A binder at this site on a DUF3081 family protein has to satisfy two kinds of chemistry at once. A target helix mixes hydrophobic side chains with charged ones, while the neighboring strands and loops present aromatic rings and backbone groups. Covering the greasy parts means finding partners for the polar atoms beside them, or leaving those atoms in water.

Target sequence: MDNKLTIKEFLRVFDCVRSSGKLLDNRYVLDEISAWHDYDGYTCWLGYKDVTVTLMFHGSLKIEFDKSSNYSDFTNQCLAMITANHSVKES

Starting nanobody: QVQLQESGGGLVQAGGSLRLSCAASGTIDRILESGWYRQAPGKEREFVATIVLDVMPKYADSVKGRFTISRDNAKNTVYLQMNSLKPEDTAVYYCAVDLDYDGEWDYWGQGTQVTVSS

Backbone model:
Amino acid sequence: MDNKLTIKEFLRVFDCVRSSGKLLDNRYVLDEISAWHDYDGYTCWLGYKDVTVTLMFHGSLKIEFDKSSNYSDFTNQCLAMITANHSVKES
Amino acid sequence: QVQLQESGGGLVQAGGSLRLSCAASGTIDRILESGWYRQAPGKEREFVATIVLDVMPKYADSVKGRFTISRDNAKNTVYLQMNSLKPEDTAVYYCAVDLDYDGEWDYWGQGTQVTVSS
Repeated sequence: MDNKLTIKEFLRVFDCVRSSGKLLDNRYVLDEISAWHDYDGYTCWLGYKDVTVTLMFHGSLKIEFDKSSNYSDFTNQCLAMITANHSVKES
Repeated sequence: QVQLQESGGGLVQAGGSLRLSCAASGTIDRILESGWYRQAPGKEREFVATIVLDVMPKYADSVKGRFTISRDNAKNTVYLQMNSLKPEDTAVYYCAVDLDYDGEWDYWGQGTQVTVSS
């Protein structure tokens, strides 16, 4: 099973959190996933517990976490969020 | 399928401004990247600007500081604000969208003419 988040999945979650989430301290939050970008918009982040995923300007992901179980939970939550939103909008 | 319609082109004097719009319609999944390209007669199509969702704008060196790309996610519309226009900006401007973020443009608009007179 591939547990690596793809850039497409990152962008779908990022968009979902920012369109449906609540704005708190310059970060949007939906289902414990936070989404934010720098003031110029060149770097974007997703956060979940100790997990931080960075989409860098050149189109690569940097994934940082301490506990692998948190990353596994994060990826499962991302997939659930994408699936729920895709099904609702596509039906 | 997605259909793209550009608008906002026209004739303007050097130093003037125009705002291009590109409205997306049809069966739309999420648009992950949007861009503007332009083509002058007898030249190859050239990159102008891109934006990922409504963030991470990128510009060709020839337009930095004069052009601003933006996107209204609620309306599926991408814009190009063009200020301090020069005669060399004269071209047909095309919008493009990428649904998959795979480095290839999935749909292109028909183009809108921008003519900048001196």

All structures and binding outcomes here were computed rather than measured. Residues are numbered sequentially along each chain, not by an antibody scheme. Mutations were always in the binder, and each variant was compared with the baseline, the best design up to that point.

## Variant 1: I28T+D100N

Ile28 in CDR1 had no steady target contact, while Asp100 in CDR3 formed a salt bridge with target Lys8. The pair was predicted to improve binding and became the baseline. Thr28 only grazed target Lys89, and Asn100 did the same to Lys8. These faint contacts did not explain the gain, and neither mutation could be credited alone.

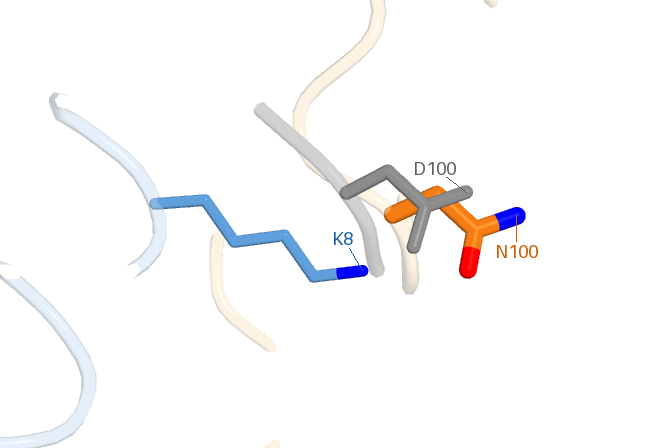
D100N beside target Lys8, with the old side chain in gray, the new one in orange and the target in blue. These views use one predicted model apiece and draw its polar contacts as dashes; the description keeps to bonds found in a majority of the models.

## Variant 2: P57M+Y101F

Pro57 in CDR2 rested on target Tyr42, and Tyr101 in CDR3 covered target Ile7 and Leu11. Predicted binding was much weaker. Phe101 kept both helix contacts, but Met57 merely brushed target Gly41, and binder Met56 lost its backbone hydrogen bond to that glycine. Replacing the rigid proline may have loosened CDR2 without adding a compensating interaction.

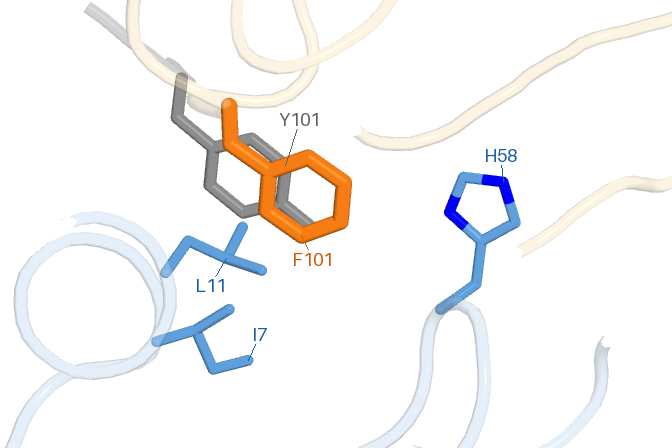
Y101F near target Ile7, Leu11 and His58.

## Variant 3: L53A+K58E

In CDR2, Leu53 lay against target Leu11 and Asp15, and Lys58 against target Phe57. This variant was expected to be a far weaker binder. No reliable bound arrangement emerged, so the cause was uncertain, although alanine would cover less of the helix and glutamate reversed a charge beside an aromatic ring.

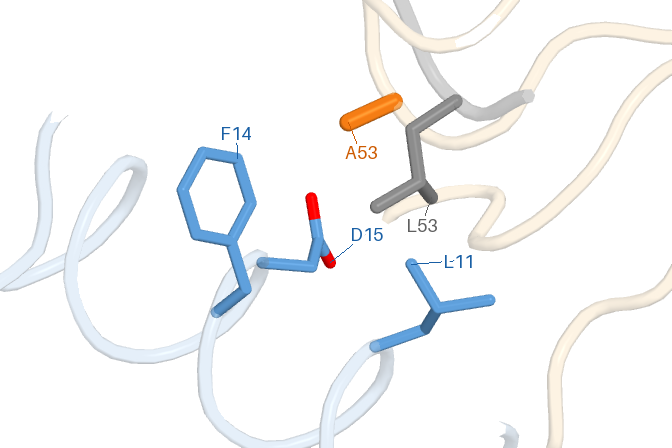
L53A with target Leu11, Phe14 and Asp15.

## Variant 4: V55F+M56L

Val55 in CDR2 nestled among target Phe14, His37, Gly41 and Cys44. Its neighbor Met56 touched target Tyr42, Cys44, Leu55 and Phe57, besides bonding to the Gly41 backbone. The mutations were predicted to destabilize the complex greatly. Phe55 stayed in roughly the same pocket, but Leu56 retained only Tyr42. Branched leucine probably lacked methionine's reach, and the bulky ring may also have shifted the loop.

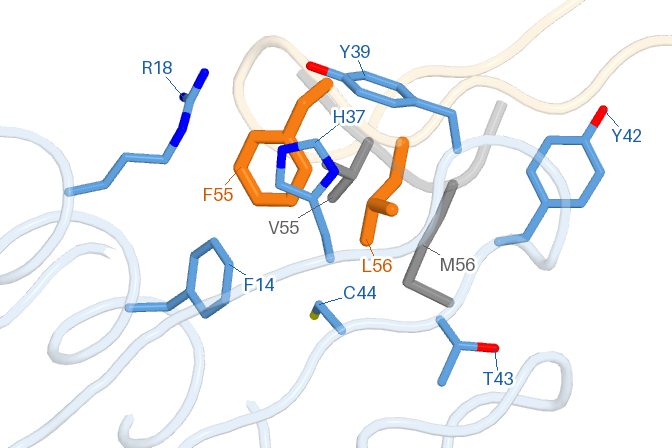
V55F+M56L among target Phe14, Arg18, His37, Tyr42 and Cys44.

## Variant 5: D54N+Y101L

Asp54 in CDR2 made a salt bridge with target Arg18, while Tyr101 sat on target Ile7 and Leu11. Changing both was predicted to be strongly deleterious, and the binder could not be placed with confidence. Losing either the charge pair or the broad aromatic surface could have been responsible.

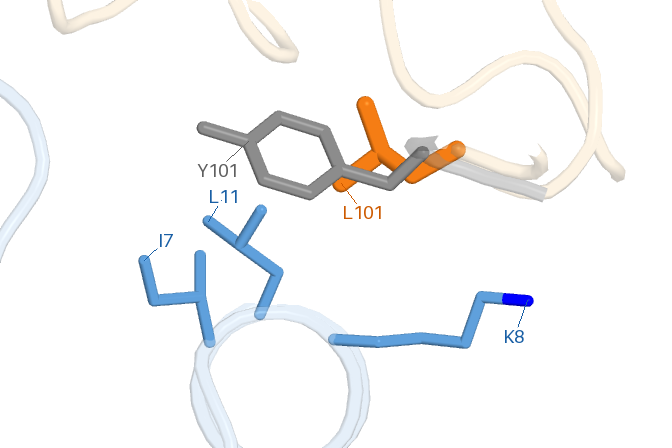
Y101L beside target Ile7, Lys8 and Leu11.

## Variant 6: L53Q+V55G

Leu53 met target Leu11 and Asp15, and Val55 filled the pocket by target Phe14 and His37. Predicted binding fell sharply, leaving no dependable model of the complex. Polar glutamine and a glycine with no side chain likely removed much of CDR2's hydrophobic face.

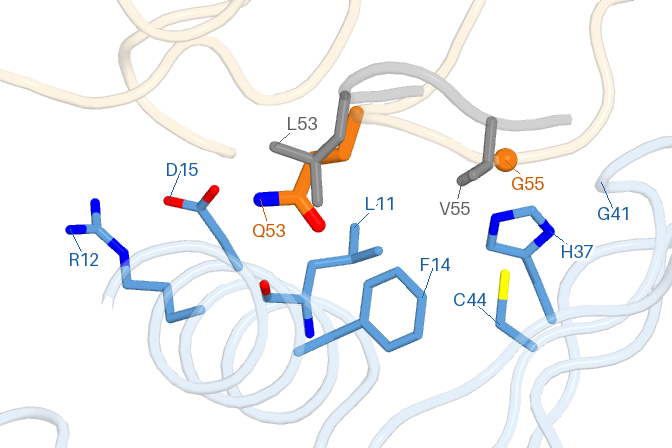
L53Q+V55G laid onto the baseline's pose, near target Leu11, Phe14, Asp15 and His37.

## Variant 7: V55A+N100F

This variant shortened Val55, next to target Phe14 and His37, and enlarged Asn100, which scarcely reached target Lys8. It was predicted to impair binding severely. Its placement was unresolved, but alanine may have underfilled the pocket, and phenylalanine may have suited its polar surroundings poorly.

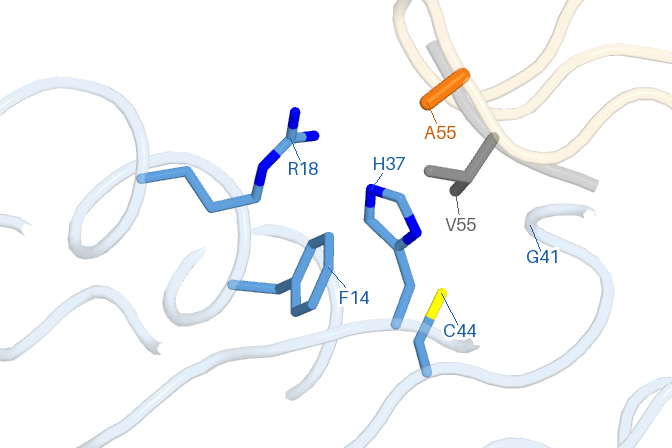
V55A amid target Phe14, Arg18, His37, Gly41 and Cys44.

## Variant 8: D29T+R30K

In CDR1, Asp29 skimmed target His86 and Lys89, while Arg30 formed a salt bridge with target Asp15 and a hydrogen bond with Ser19. The mutations were predicted to be about neutral and were not carried forward. Thr29 lightly touched target Arg12. Lys30 kept the salt bridge and traded the Ser19 bond for a backbone hydrogen bond with Arg12, suggesting that either positive side chain could serve here.

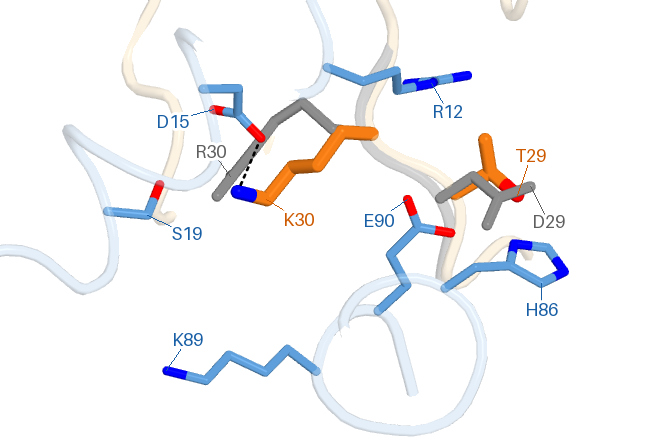
D29T+R30K with target Arg12, Asp15, Ser19, His86 and Lys89.

## Variant 9: V55F+N100D

Val55 contacted target Phe14, His37, Gly41 and Cys44, and Asn100 lay at the edge of target Lys8. Predicted binding was weaker. Asp100 restored the Lys8 salt bridge, but Phe55 lost His37, and binder Leu53 and Met56 came off target Leu11 and Cys44, respectively. Leu53 had lost the same contact in variant 4, suggesting that a ring at position 55 displaced its neighbors.

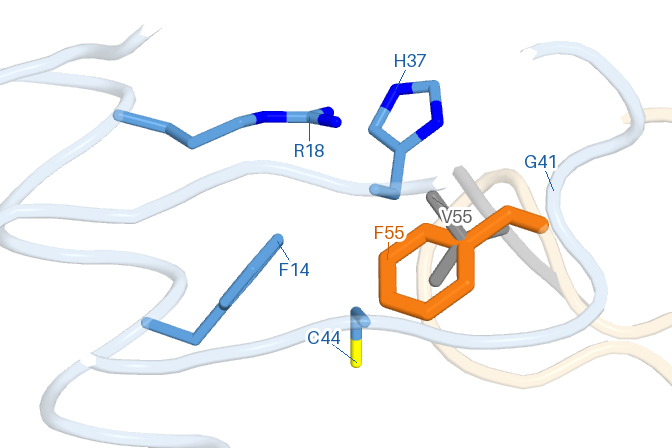
V55F against target Phe14, His37, Gly41 and Cys44.

## Variant 10: M56A+N100K

Met56 spanned target Tyr42, Cys44, Leu55 and Phe57, whereas Asn100 hardly met target Lys8. The result was expected to be a much weaker binder, and it had no trustworthy bound position. Alanine presumably gave up extensive packing, while lysine may have been repelled by Lys8.

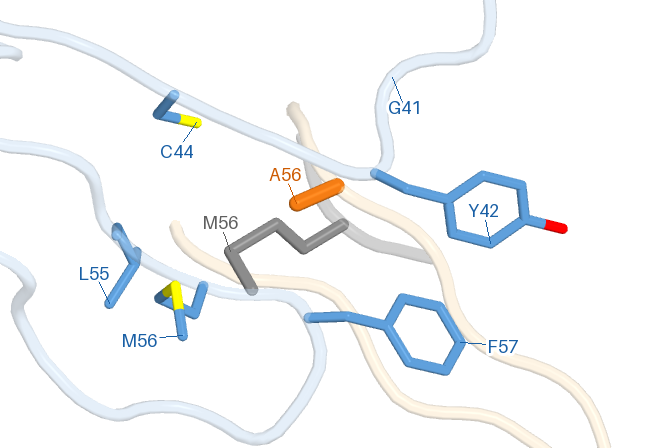
M56A surrounded by target Gly41, Tyr42, Cys44, Leu55 and Phe57.

## Variant 11: P57K+N100E

Pro57 leaned on target Tyr42, and Asn100 grazed target Lys8. Replacing them was predicted to destabilize the complex. Glu100 formed a salt bridge with Lys8, but Lys57 made only glancing contact with target Gly41 and Tyr42. As in variant 2, binder Met56 lost its backbone bond to Gly41 with no replacement, which may have outweighed the new charge pair.

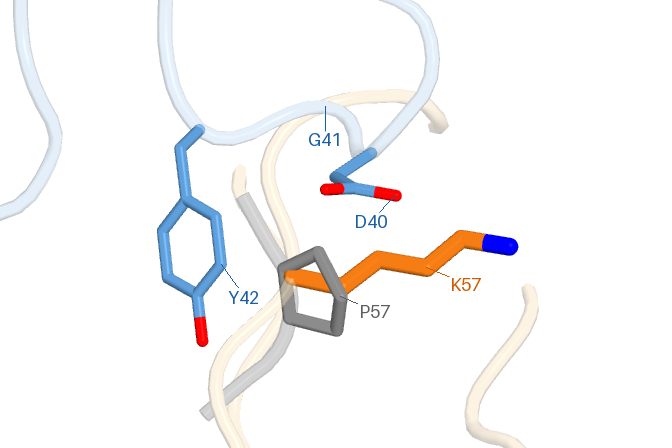
P57K next to target Asp40, Gly41 and Tyr42.

## Variant 12: L53Q+K58I

Leu53 covered target Leu11 and Asp15, while Lys58 ran alongside target Phe57. Predicted binding was far weaker, and the new contacts could not be assigned reliably. Each replacement of Leu53 so far had accompanied a large loss, consistent with a need for hydrophobic bulk, though none was tested alone.

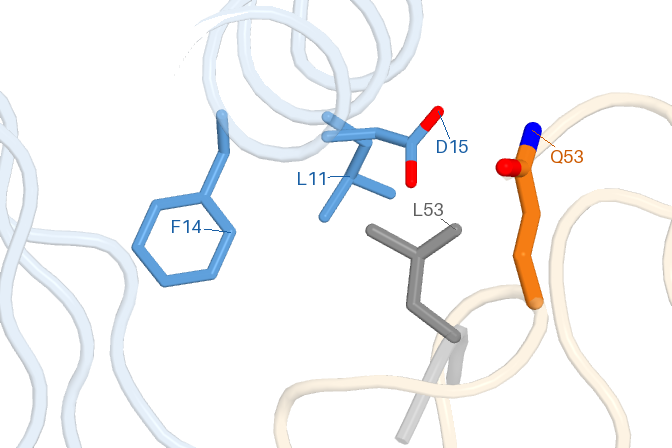
L53Q facing target Leu11, Phe14 and Asp15.

## Variant 13: P57T+N100D

The mutations replaced Pro57, which touched target Tyr42, and Asn100, just within reach of target Lys8. Together they were predicted to be deleterious. Thr57 only skimmed target Gly41 and Phe57, and the backbone bond from binder Met56 to Gly41 disappeared. Asp100 paired with Lys8, but once again that salt bridge apparently could not compensate.

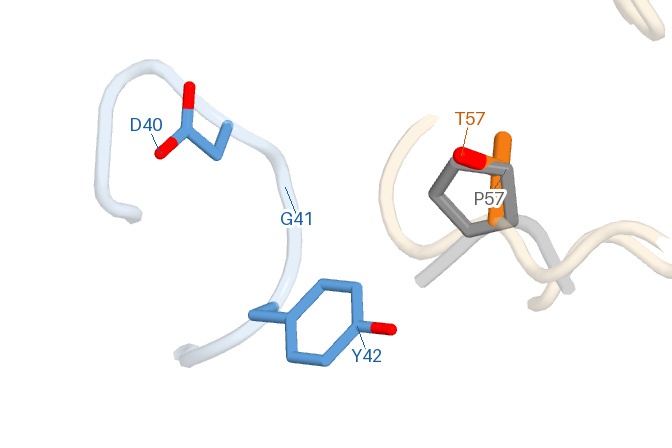
P57T near target Asp40, Gly41 and Tyr42.

## Variant 14: P57Y+L99Y

Pro57 sat against target Tyr42, and Leu99 in CDR3 brushed target Arg12. This variant was expected to be a stronger binder and became the new baseline.

Tyr57 lay on target Asp40 and Gly41, hydrogen-bonded to the Tyr39 backbone and made its own backbone-to-backbone bond with Gly41. Binder Met56 again lost its Gly41 bond, but this time there was a substitute, which may explain the difference from the other proline replacements. Tyr99 also gained a backbone hydrogen bond with Arg12, and binder Glu33 bonded to target His58, so the benefit could not be assigned to one mutation.

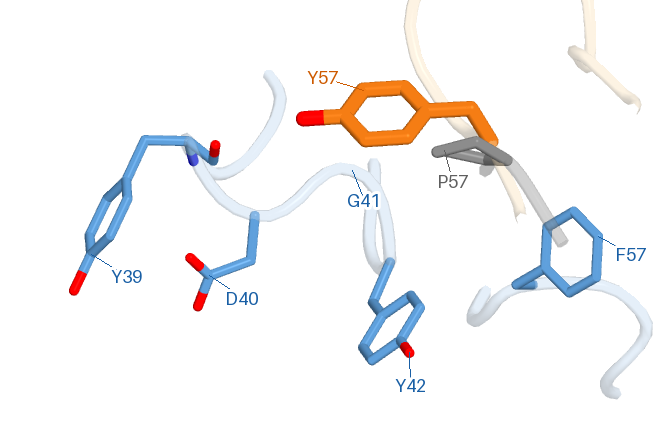
P57Y alongside target Tyr39, Asp40, Gly41 and Tyr42.

## Variant 15: R30Y+M56A

In the new baseline, Arg30 paired with target Asp15 and contacted Arg12 and Lys89. Met56 reached target Gly41 through Cys44, plus Leu55 and Phe57. The mutations were predicted to impair binding greatly. Tyr30 made only marginal contacts, and Ala56 kept just Gly41 and Phe57. Binder Lys75 picked up a salt bridge with Asp15, seemingly too little to offset the lost interactions.

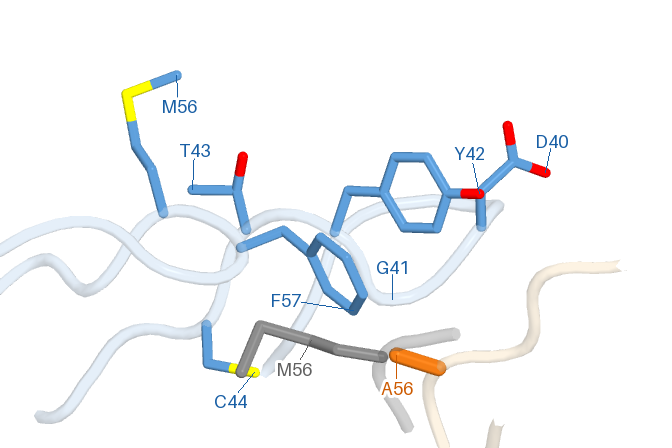
M56A with target Gly41, Tyr42, Thr43, Cys44 and Phe57.

## Variant 16: E33D+V55T

Glu33 in CDR1 hydrogen-bonded to target His58, and Val55 pressed against target Phe14, Arg18 and His37. Predicted binding was much weaker, with no convincing bound geometry. Although both changes looked conservative, aspartate may have been too short to reach His58, and threonine may have put a hydroxyl where a methyl fitted better.

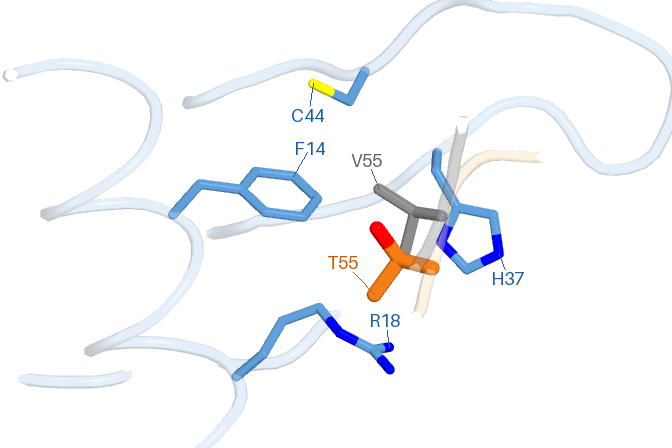
V55T among target Phe14, Arg18, His37 and Cys44.

## The final design and its lessons

The best design was variant 14, carrying I28T+P57Y+L99Y+D100N. Its predicted binding was far stronger than that of the starting nanobody, although confidence in the modelled interface was only moderate.

Final sequence: QVQLQESGGGLVQAGGSLRLSCAASGTTDRILESGWYRQAPGKEREFVATIVLDVMYKYADSVKGRFTISRDNAKNTVYLQMNSLKPEDTAVYYCAVDYNYDGEWDYWGQGTQVTVSS

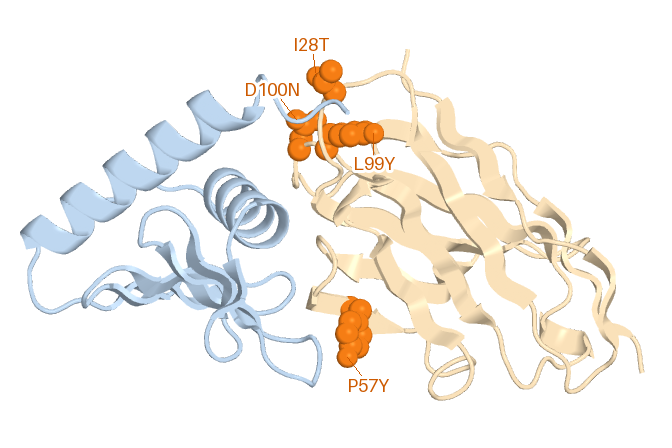
The final complex, with the target in pale blue, the binder in pale orange and the side chains that differ from the start as orange spheres.

The predictions favored a hydrophobic CDR2 at the center of the interface: Leu53 on the target helix, compact Val55 against target Phe14 and His37, and long, flexible Met56 reaching target Tyr42 and Phe57. Beside them, Tyr57 engaged the target's loop backbone and Lys58 rested on target Phe57. In CDR3, the preferred design placed Tyr99 at target Arg12 and an aromatic residue at position 101 over target Ile7 and Leu11.

Around that core, the models favored matched polar partners: a positive residue at position 30 for target Asp15, Asp54 for target Arg18 and Glu33 for target His58. Neutral Asn100, hydrogen-bonded to target Lys8 in the final model, sufficed without a salt bridge.

Because mutations came in pairs, these preferences remained inferences. With that caveat, the predictions argued against shrinking positions 53, 55 or 56, making 53 or 55 polar, crowding 55 with a ring, or replacing Pro57 with a residue that left target Gly41 without a backbone partner.